The starting design was an antibody Fv modelled against an esterase, on a surface formed mostly by loops.

Target sequence: MCTTLIVPGLNGSDEGHWQRHWLLDDPQARLVDQDNWQCPVLEDWIDRLESALSAVESAYIVAHSLGCPLVANMASRASAAKIRGALLVAPAHLDRVEAMHPCIVRFGAFPQQPLAFPSLVVGSMNDPYMDPEELAQTATSWGSDLVNLGSVGHINIAAGFGRWPQGYALFDRLKSTAEKTATGSRLHGLPRIHGAHLQSDASVL

Starting design: VH: EVQLVESGGGLVQPGGSLRLSCAASGFTFSKYFMSWVRQAPGKGLEWVSLISGETDESYYADSVKGRFTISRDNSKNTLYLQMNSLRAEDTAVYYCARLPNGDISAAFEVWGQGTLVTVSS VL: DIQMTQSPSSLSASVGDRVTITCQASQDIFYGLNWYQQKPGKAPKLLIYDATTLHTGVPSRFSGSGSGTDFTFTISSLQPEDIATYYCQQNFGQTWTFGQGTKVEIK

Co-folded model of the target and the binder:
């Protein structure tokens, strides 16, 4: 059984959030805790994620919102070798976060490099932090599979995402893809490009 | 029960100073952005200032920048607004407001009942 | 600064009527708009945030729609307790601004 790291976004996923339910439901799930959820600094958030990765042999990641570009910033770091795969839910575009969030978010440029690990981006048609064109461009840049859930806002409590059973099924799909990839493609040294990344919009769960 | 109770309003002369307080209860105060919003008599709402929970990052409307200072004491669950160089146009009911603690952060979710500041000679 | 223009400034309607208030932003604010209700002599109350999301405990007869520059607030069936002034507020810019308000009365 592989550890699952839960990576929240801004304000740290309050009680009732699907990530909090995930921590209760999955004994392998562990929170990546941050000192400053409200006015985050990228380097501090990276340090905490790397510290969590250093405590395990390998991990899957389940990230939401601002947590998604945090995970994407891991792509060039040595610790990314410990990431078996990432479920990237409702990634927040940094321009939108900086415009709509009450304090300065010090995350720099939105990351656009391919990820070094299998990934599944789960998005929405009406997310205030990521429009559909930006979402498609993000998934392409990261080399991620993409599932669009329709008009589900930011995939948070306010959008009706308390306990989220479909999220567990999407995660199982990611893990299955990552396990097949791990047996076949570890020798490349480049971001993985495999059959899971050939999926079209029609491969929605 | 979540409550916000403002105090410290009153009559003050132009150029004077006043400090408002907002006592918070029923929630973990340090986790929330807090704000001041004011409403001149018979007029609409105007945002005044905002402060983060733990890091004391503060922001101000242009109309009050340099004259007002927002602060908080998390050990006392209290928000403050120090108002200096007061002008007649600062006359208003001042509301204390709490922003949500979640991944949506820029709305005034909880409001106090307000405290009246009158700036008049 | 982002200016928020509400229409109408006041309206009068019967119980059970559908009421619509509009709010226009001076620039694209995406979904960065909230709606508040203020009853006479009371503090405002958040109804809708991020343009369309109903705040916890708010009756389902209230709704919001729109994005970009044009936003609509709707009361599907006006009730006597809905007599209030309604404000939109943008949270997108560096300084937050409110619309001038819309006073809703029962005919």
């Amino acid at each position: 059984m592989c550890t699952t790291l839960i990576v929240p976004g801004l304000n740290g996923s309050d009680e009732g959030h699907w990530q909090r339910h995930w921590l209760l439901d999955d004994p392998q799930a562990r929170l990546v805790d941050q000192d400053n959820w409200q006015c985050p600094v990228l380097e501090d958030w990276i340090d905490r994620l790397e510290s969590a990765l250093s405590a395990v042999e390998s991990a899957y990641i389940v990230a939401h919102s601002l947590g998604c570009p945090l995970v994407a910033n891991m792509a060039s770091r040595a610790s990314a070798a410990k990431i078996r795969g990432a479920l990237l839910v409702a990634p927040a575009h940094l321009d939108r976060v900086e415009a709509m969030h009450p304090c300065i978010v010090r995350f720099g440029a939105f990351p656009q490099q391919p990820l070094a690990f299998p990934s599944l981006v789960v998005g929405s048609m009406n997310d205030p932090y990521m429009d559909p064109e930006e979402l498609a461009q993000t998934a392409t840049s990261w080399g991620s599979d993409l599932v669009n859930l329709g008009s589900v806002g930011h995939i948070n409590i306010a959008a009706g995402f308390g306990r989220w059973p479909q999220g567990y099924a999407l995660f199982d799909r990611l893990k299955s893809t990552a396990e097949k990839t791990a047996t076949g493609s570890r020798l490349h040294g480049l971001p993985r490009i495999h059959g899971a990344h050939l999926q079209s919009d029609a491969s929605v769960l | 029960e979540v409550q916000l109770v403002e105090s410290g309003g009153g009559l003050v002369q132009p150029g004077g100073s006043l400090r408002l307080s907002c006592a918070a209860s029923g929630f973990t105060f340090s986790k929330y952005f807090m704000s001041w919003v004011r409403q001149a008599p018979g007029k609409g709402l105007e945002w005044v200032s905002l402060i983060s929970g733990e890091t004391d990052e503060s922001y101000y409307a242009d109309s009050v920048k340099g004259r007002f200072t927002i602060s908080r004491d998390n050990s006392k669950n209290t928000l403050y607004l120090q108002m200096n160089s007061l002008r007649a146009e600062d006359t208003a009911v001042y509301y204390c407001a709490r922003l949500p603690n979640g991944d949506i952060s820029a709305a005034f979710e909880v409001w106090g009942q307000g405290t009246l500041v009158t700036v008049s000679s | 600064d982002i200016q928020m223009t509400q229409s109408p400034s006041s309206l009068s309607a019967s119980v059970g009527d559908r009421v619509t208030i509009t709010c226009q932003a001076s620039q694209d604010i995406f979904y960065g708009l909230n709606w508040y209700q203020q009853k006479p002599g009371k503090a405002p109350k958040l109804l809708i945030y991020d343009a369309t999301t109903l705040h916890t405990g708010v009756p389902s007869r209230f709704s919001g729609s729109g994005s970009g520059t044009d936003f609509t607030f709707t009361i599907s069936s006006l009730q006597p307790e809905d007599i209030a002034t309604y404000y939109c507020q943008q949270n997108f810019g560096q300084t937050w601004t409110f619309g001038q308000g819309t006073k809703v009365e029962i005919k």

Residues are numbered sequentially along each chain, not by an antibody scheme, and those labelled heavy or light belong to the binder. All structures and outcomes were computed, and none was confirmed by experiment.

Heavy CDR1 and CDR2 lay against target Gln38, Cys39 and the His101–Cys103 loop, while heavy CDR3 reached target Asn11, His64, Tyr129 and Asn156. The light chain met target Arg96, Ala99, Pro102, Pro128 and Ala158. Each mutant was built on, and compared with, the best design so far, called the template.

Heavy F33L replaced a CDR1 ring that rested against target Gln38, His101, Pro102 and Cys103. The predicted effect on binding was unfavorable, and the edit was dropped. The mutant could not be placed reliably, but a branched leucine probably covered these loops less well than a flat ring.

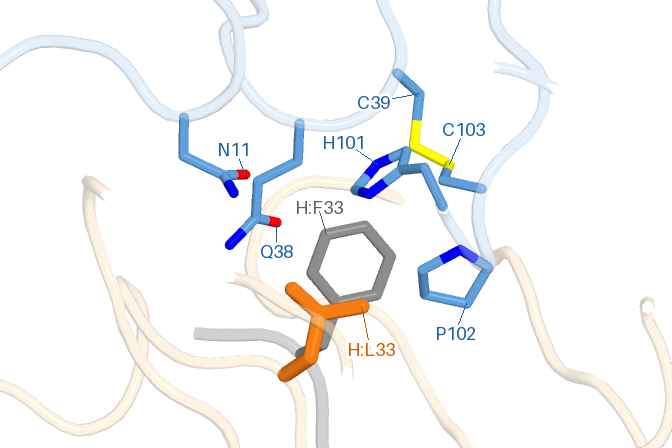
Heavy F33L is shown near target Gln38 and His101–Cys103, with the old side chain gray, the new one orange and target residues blue. Throughout, dashed lines are the polar contacts of just the one model drawn; the discussion ignores those that don't recur across predictions.

Heavy F33Y added a hydroxyl to the same ring. Predicted binding was weaker than for the template, which was retained. The binding geometry was uncertain, although the site may have lacked either room or a hydrogen-bonding partner for the hydroxyl.

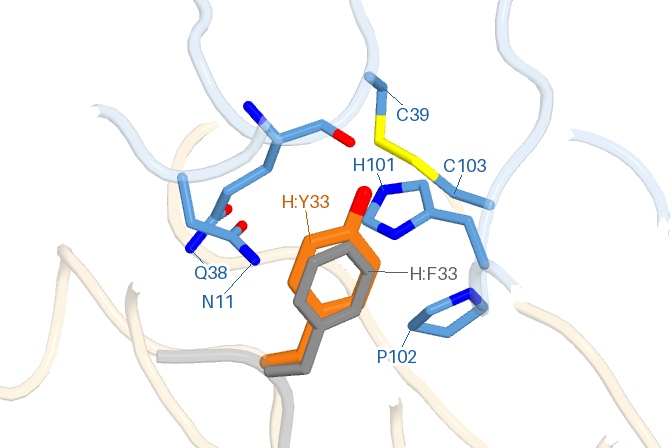
Heavy F33Y is overlaid on the template pose beside target Gln38, Cys39 and His101–Cys103.

Heavy T55N changed a CDR2 threonine that grazed target Asn36 and Cys39. Judged against the template, it improved predicted binding and was carried forward. The asparagine brushed only target Asn36, and light Tyr49 lost its contact with target Ala158, so the contacts did not explain the gain.

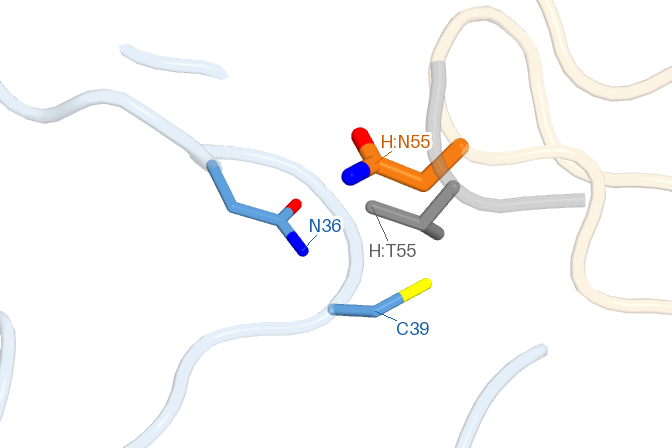
Heavy T55N is shown with target Asn36 and Cys39.

Heavy Y32D put an acid in place of a CDR1 tyrosine in marginal contact with target Gln38. The computed verdict on binding was strongly unfavorable, and the tyrosine stayed. No dependable pose emerged. The ring may have supported the loop carrying heavy Lys31 and Phe33, or the new charge may have been poorly tolerated.

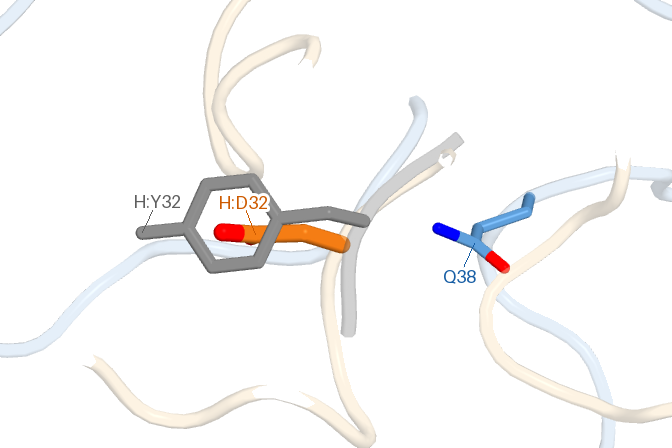
Heavy Y32D is shown with target Gln38.

Light F30S/N91Q altered a CDR1 phenylalanine lying against target Arg96 and a CDR3 asparagine skimming target Ala99 and Met100. Predicted binding was much stronger than for the template, and both edits were kept. Light Ser30 hydrogen-bonded to target Arg96, while light Gln91 remained peripheral. Elsewhere, heavy Lys31 gained a salt bridge to target Asp14, and light Gln94 settled against target Cys103. A polar partner for the arginine or a small shift across the interface could have helped, but neither edit was tested alone.

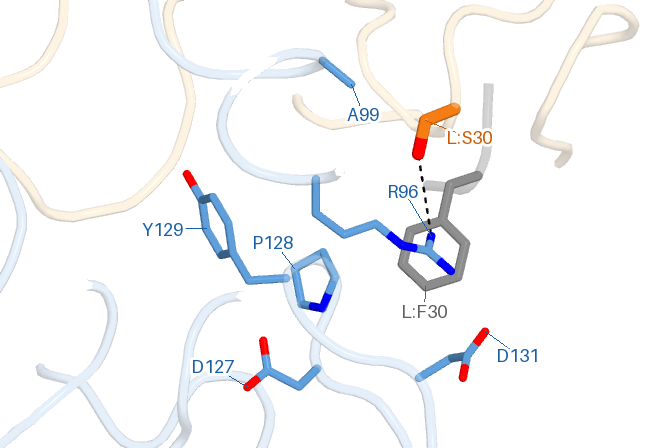
Light F30S is shown with target Arg96, Ala99 and Asp127–Tyr129.

Heavy N101M replaced a CDR3 asparagine that hydrogen-bonded to target Asp14. Relative to the template, it left predicted binding about the same and was not adopted. Methionine leaned on the aspartate without that bond, and the heavy Lys31 salt bridge also disappeared. These polar contacts may have been worth little in competition with water, or the new packing may have offset their loss.

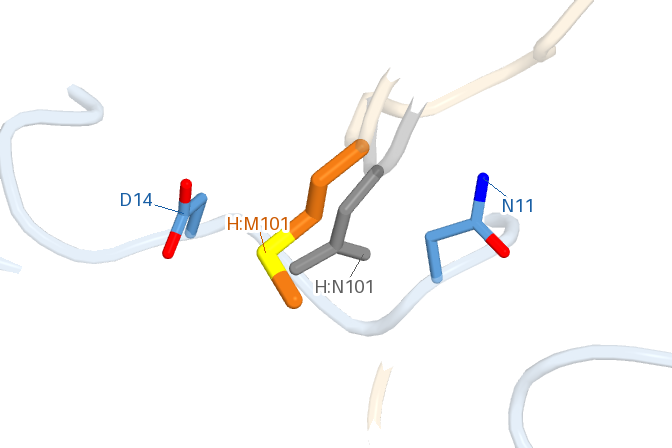
Heavy N101M is shown with target Asn11 and Asp14.

Heavy F33S/light Y31D changed the ring now spanning target Gln38, Cys39 and His101–Cys103, together with a tyrosine at the fringe of target Arg96, Met100 and Pro128. The binding prediction was strongly unfavorable, and neither edit was kept. The complex could not be modelled with confidence. Loss of the heavy-chain ring would fit the earlier results at that position, though the light-chain aspartate may also have contributed.

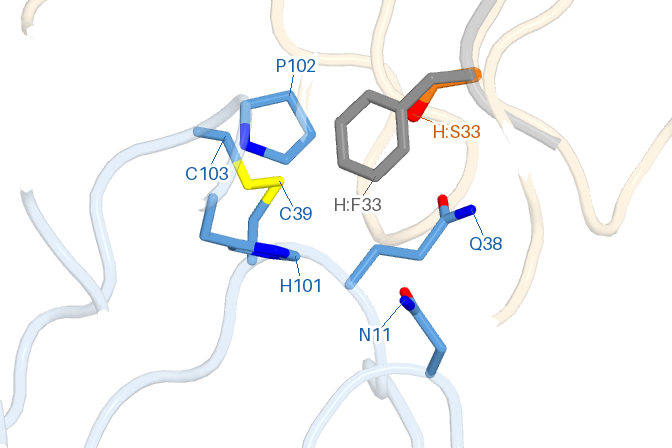
Heavy F33S is overlaid on the template pose beside target Gln38, Cys39 and His101–Cys103.

Heavy G53E added an acidic side chain to a CDR2 glycine whose backbone hydrogen-bonded to target Gln38. Modelled binding strength fell far below that of the template, and the edit was discarded. No reliable placement was found. Glycine allows close approach and unusual backbone angles, either of which this loop may have needed.

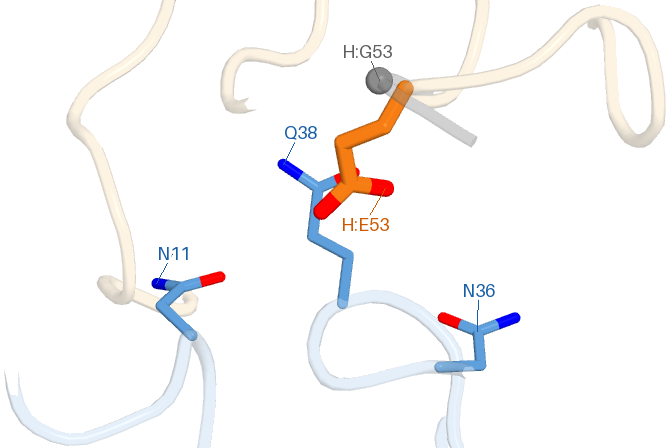
Heavy G53E is overlaid on the template pose beside target Asn11, Asn36 and Gln38.

Light Q91D/Q94I replaced two CDR3 glutamines, the first grazing target Ala99 and Met100 and the second resting on target Cys103 and Ile104. Compared with the template, the pair greatly diminished predicted binding and was rejected. The new contacts could not be assigned. An acid near nonpolar residues, or a branched hydrocarbon beside the target's loop backbone, could each have been costly.

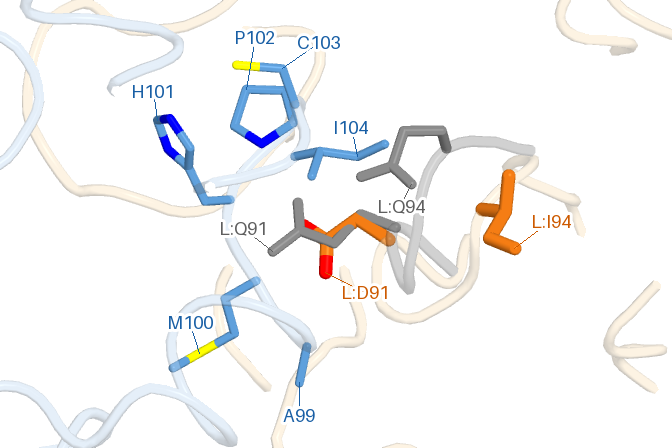
Light Q91D/Q94I is overlaid on the template pose beside target Ala99–Ile104.

Heavy G53L placed a hydrophobic side chain on the glycine bonded through its backbone to target Gln38. The expected effect on binding was strongly unfavorable, and glycine was retained. The pose was again uncertain. Since glutamate and leucine fared alike, crowding or backbone strain seemed a likelier cause than charge.

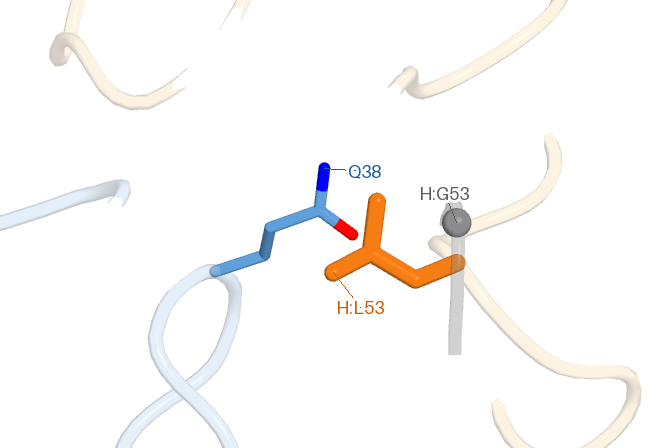
Heavy G53L is overlaid on the template pose beside target Gln38.

Heavy I104F/light S30W enlarged a CDR3 isoleucine lying on target Tyr129 and the serine bonded to target Arg96. Computed binding strength was roughly level with the template, which stayed in place. Heavy Phe104 contacted target Leu10, Ala92, Val97, Met100, His101 and Tyr129, and its backbone hydrogen-bonded to that tyrosine. Light Trp30 traded the serine's hydrogen bond for packing against target Arg96, Met100, Pro128 and Tyr129. The broader contact brought no evident benefit, perhaps because fitting the rings carried a cost or because the edits offset one another.

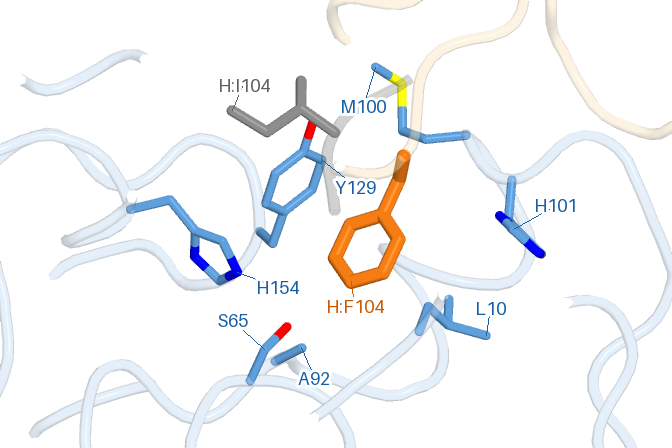
Heavy I104F is shown with target Leu10, Ala92, Met100, His101 and Tyr129.

Light I29E introduced a charge at a CDR1 isoleucine in glancing contact with target Ala99. Judged against the template, it made little difference to predicted binding and was not kept. The glutamate remained marginal, while light Gln91 gained a hydrogen bond to the backbone of target His101. Light Ser30 lost its bond to target Arg96, and light Phe92 and Gln94 lost packing against target Ala99 and Cys103, respectively. These changes may have balanced out.

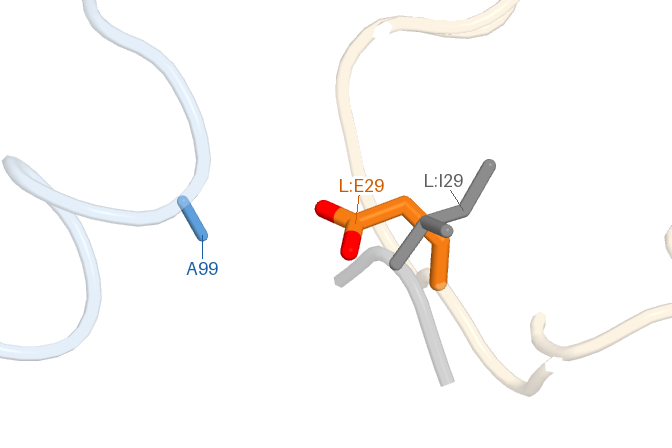
Light I29E is shown with target Ala99.

Heavy K31Y replaced the CDR1 lysine that formed a salt bridge with target Asp14 and bonded through its backbone to target Gln38. The predicted verdict on binding was unfavorable, and lysine stayed. Tyrosine preserved only the backbone bond. The missing charge may have mattered, but the same bridge had vanished without penalty in heavy N101M, so its loss was an incomplete explanation.

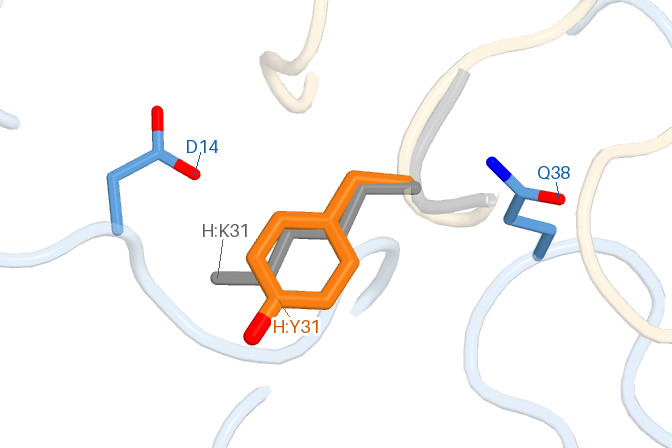
Heavy K31Y is shown with target Asp14 and Gln38.

Light G93K gave a long basic side chain to a CDR3 glycine that only skirted target Glu98, His101 and Pro102. Predicted binding was stronger than for the template, and the edit was carried forward. The lysine lay against target Glu98, and light Gln94 gained a hydrogen bond to the backbone of target Cys103. Complementary charge and a better-seated loop were plausible causes, although no salt bridge to the glutamate was modelled.

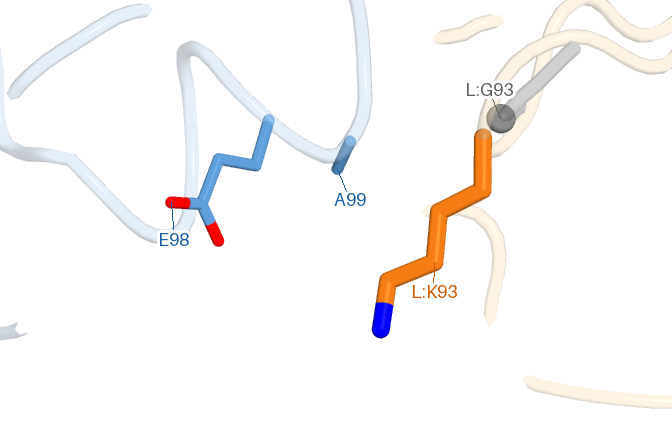
Light G93K is shown with target Glu98 and Ala99.

Light Q94W replaced the glutamine that now hydrogen-bonded to the backbone of target His101 and Cys103 and rested against target Cys103 and Ile104. Set against the template, it sharply reduced predicted binding and was dropped. Tryptophan covered target Pro102–Ile104 and kept a bond to target Cys103, but not to target His101. Heavy Tyr59 and Asp103 also lost packing against target Ile104 and Asn156, respectively. An indole cannot both donate and accept hydrogen bonds as an amide does, and its bulk probably disturbed the fit of the heavy chain.

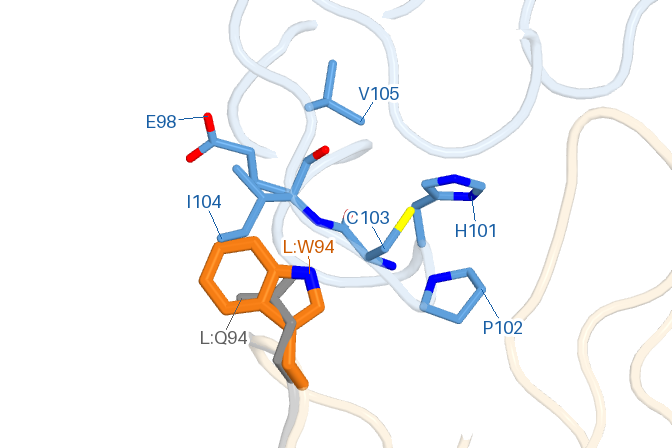
Light Q94W is shown with target Glu98 and His101–Val105.

The best design overall combined heavy T55N with light F30S/N91Q/G93K. It was predicted to bind far better than the starting design, and its interface was modelled with confidence.

Final design: VH: EVQLVESGGGLVQPGGSLRLSCAASGFTFSKYFMSWVRQAPGKGLEWVSLISGENDESYYADSVKGRFTISRDNSKNTLYLQMNSLRAEDTAVYYCARLPNGDISAAFEVWGQGTLVTVSS VL: DIQMTQSPSSLSASVGDRVTITCQASQDISYGLNWYQQKPGKAPKLLIYDATTLHTGVPSRFSGSGSGTDFTFTISSLQPEDIATYYCQQQFKQTWTFGQGTKVEIK

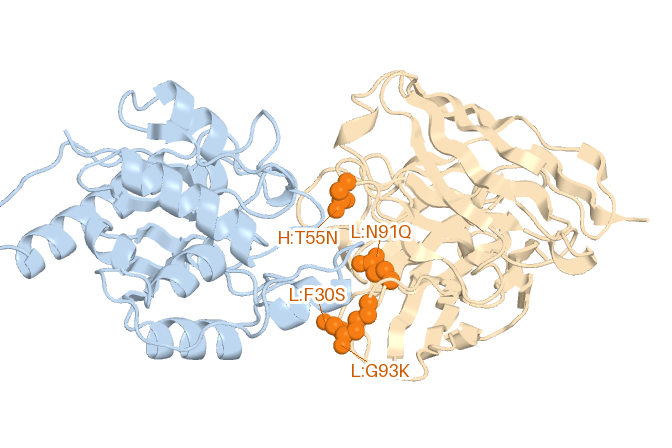
The final complex is shown with the target pale blue, the binder pale orange and the side chains that differ from the start as orange spheres.

Taken together, the predictions favored a binder that enclosed the target's His101–Ile104 loop while holding target Gln38. Heavy Phe33 spanned both sites and was preferred to leucine or tyrosine, and heavy Leu50, Leu99 and Ala106 joined light Trp96 in a nonpolar lining around target Pro102. The backbones of heavy Lys31, Gly53 and Glu54 bonded to target Gln38. Among positions never edited, heavy Glu57 paired with target Arg106, heavy Tyr59 engaged target Cys103 and Ile104, and heavy Gly102 and Asp103 bonded to target Asn11 and Asn156, respectively.

On the light chain, the predictions favored lysine at 93 beside target Glu98, a glutamine at 94 able to bond to the loop backbone, and Ser30 with Gln91 as a pair. On the heavy chain they favored Lys31, Tyr32 and Asn55, although the last two made little direct contact. They argued against a large side chain at heavy 53, aspartate at heavy 32, altering the ring at heavy 33 and tryptophan at light 94, and gave no net reward for added aromatic bulk at heavy 104 and light 30 together.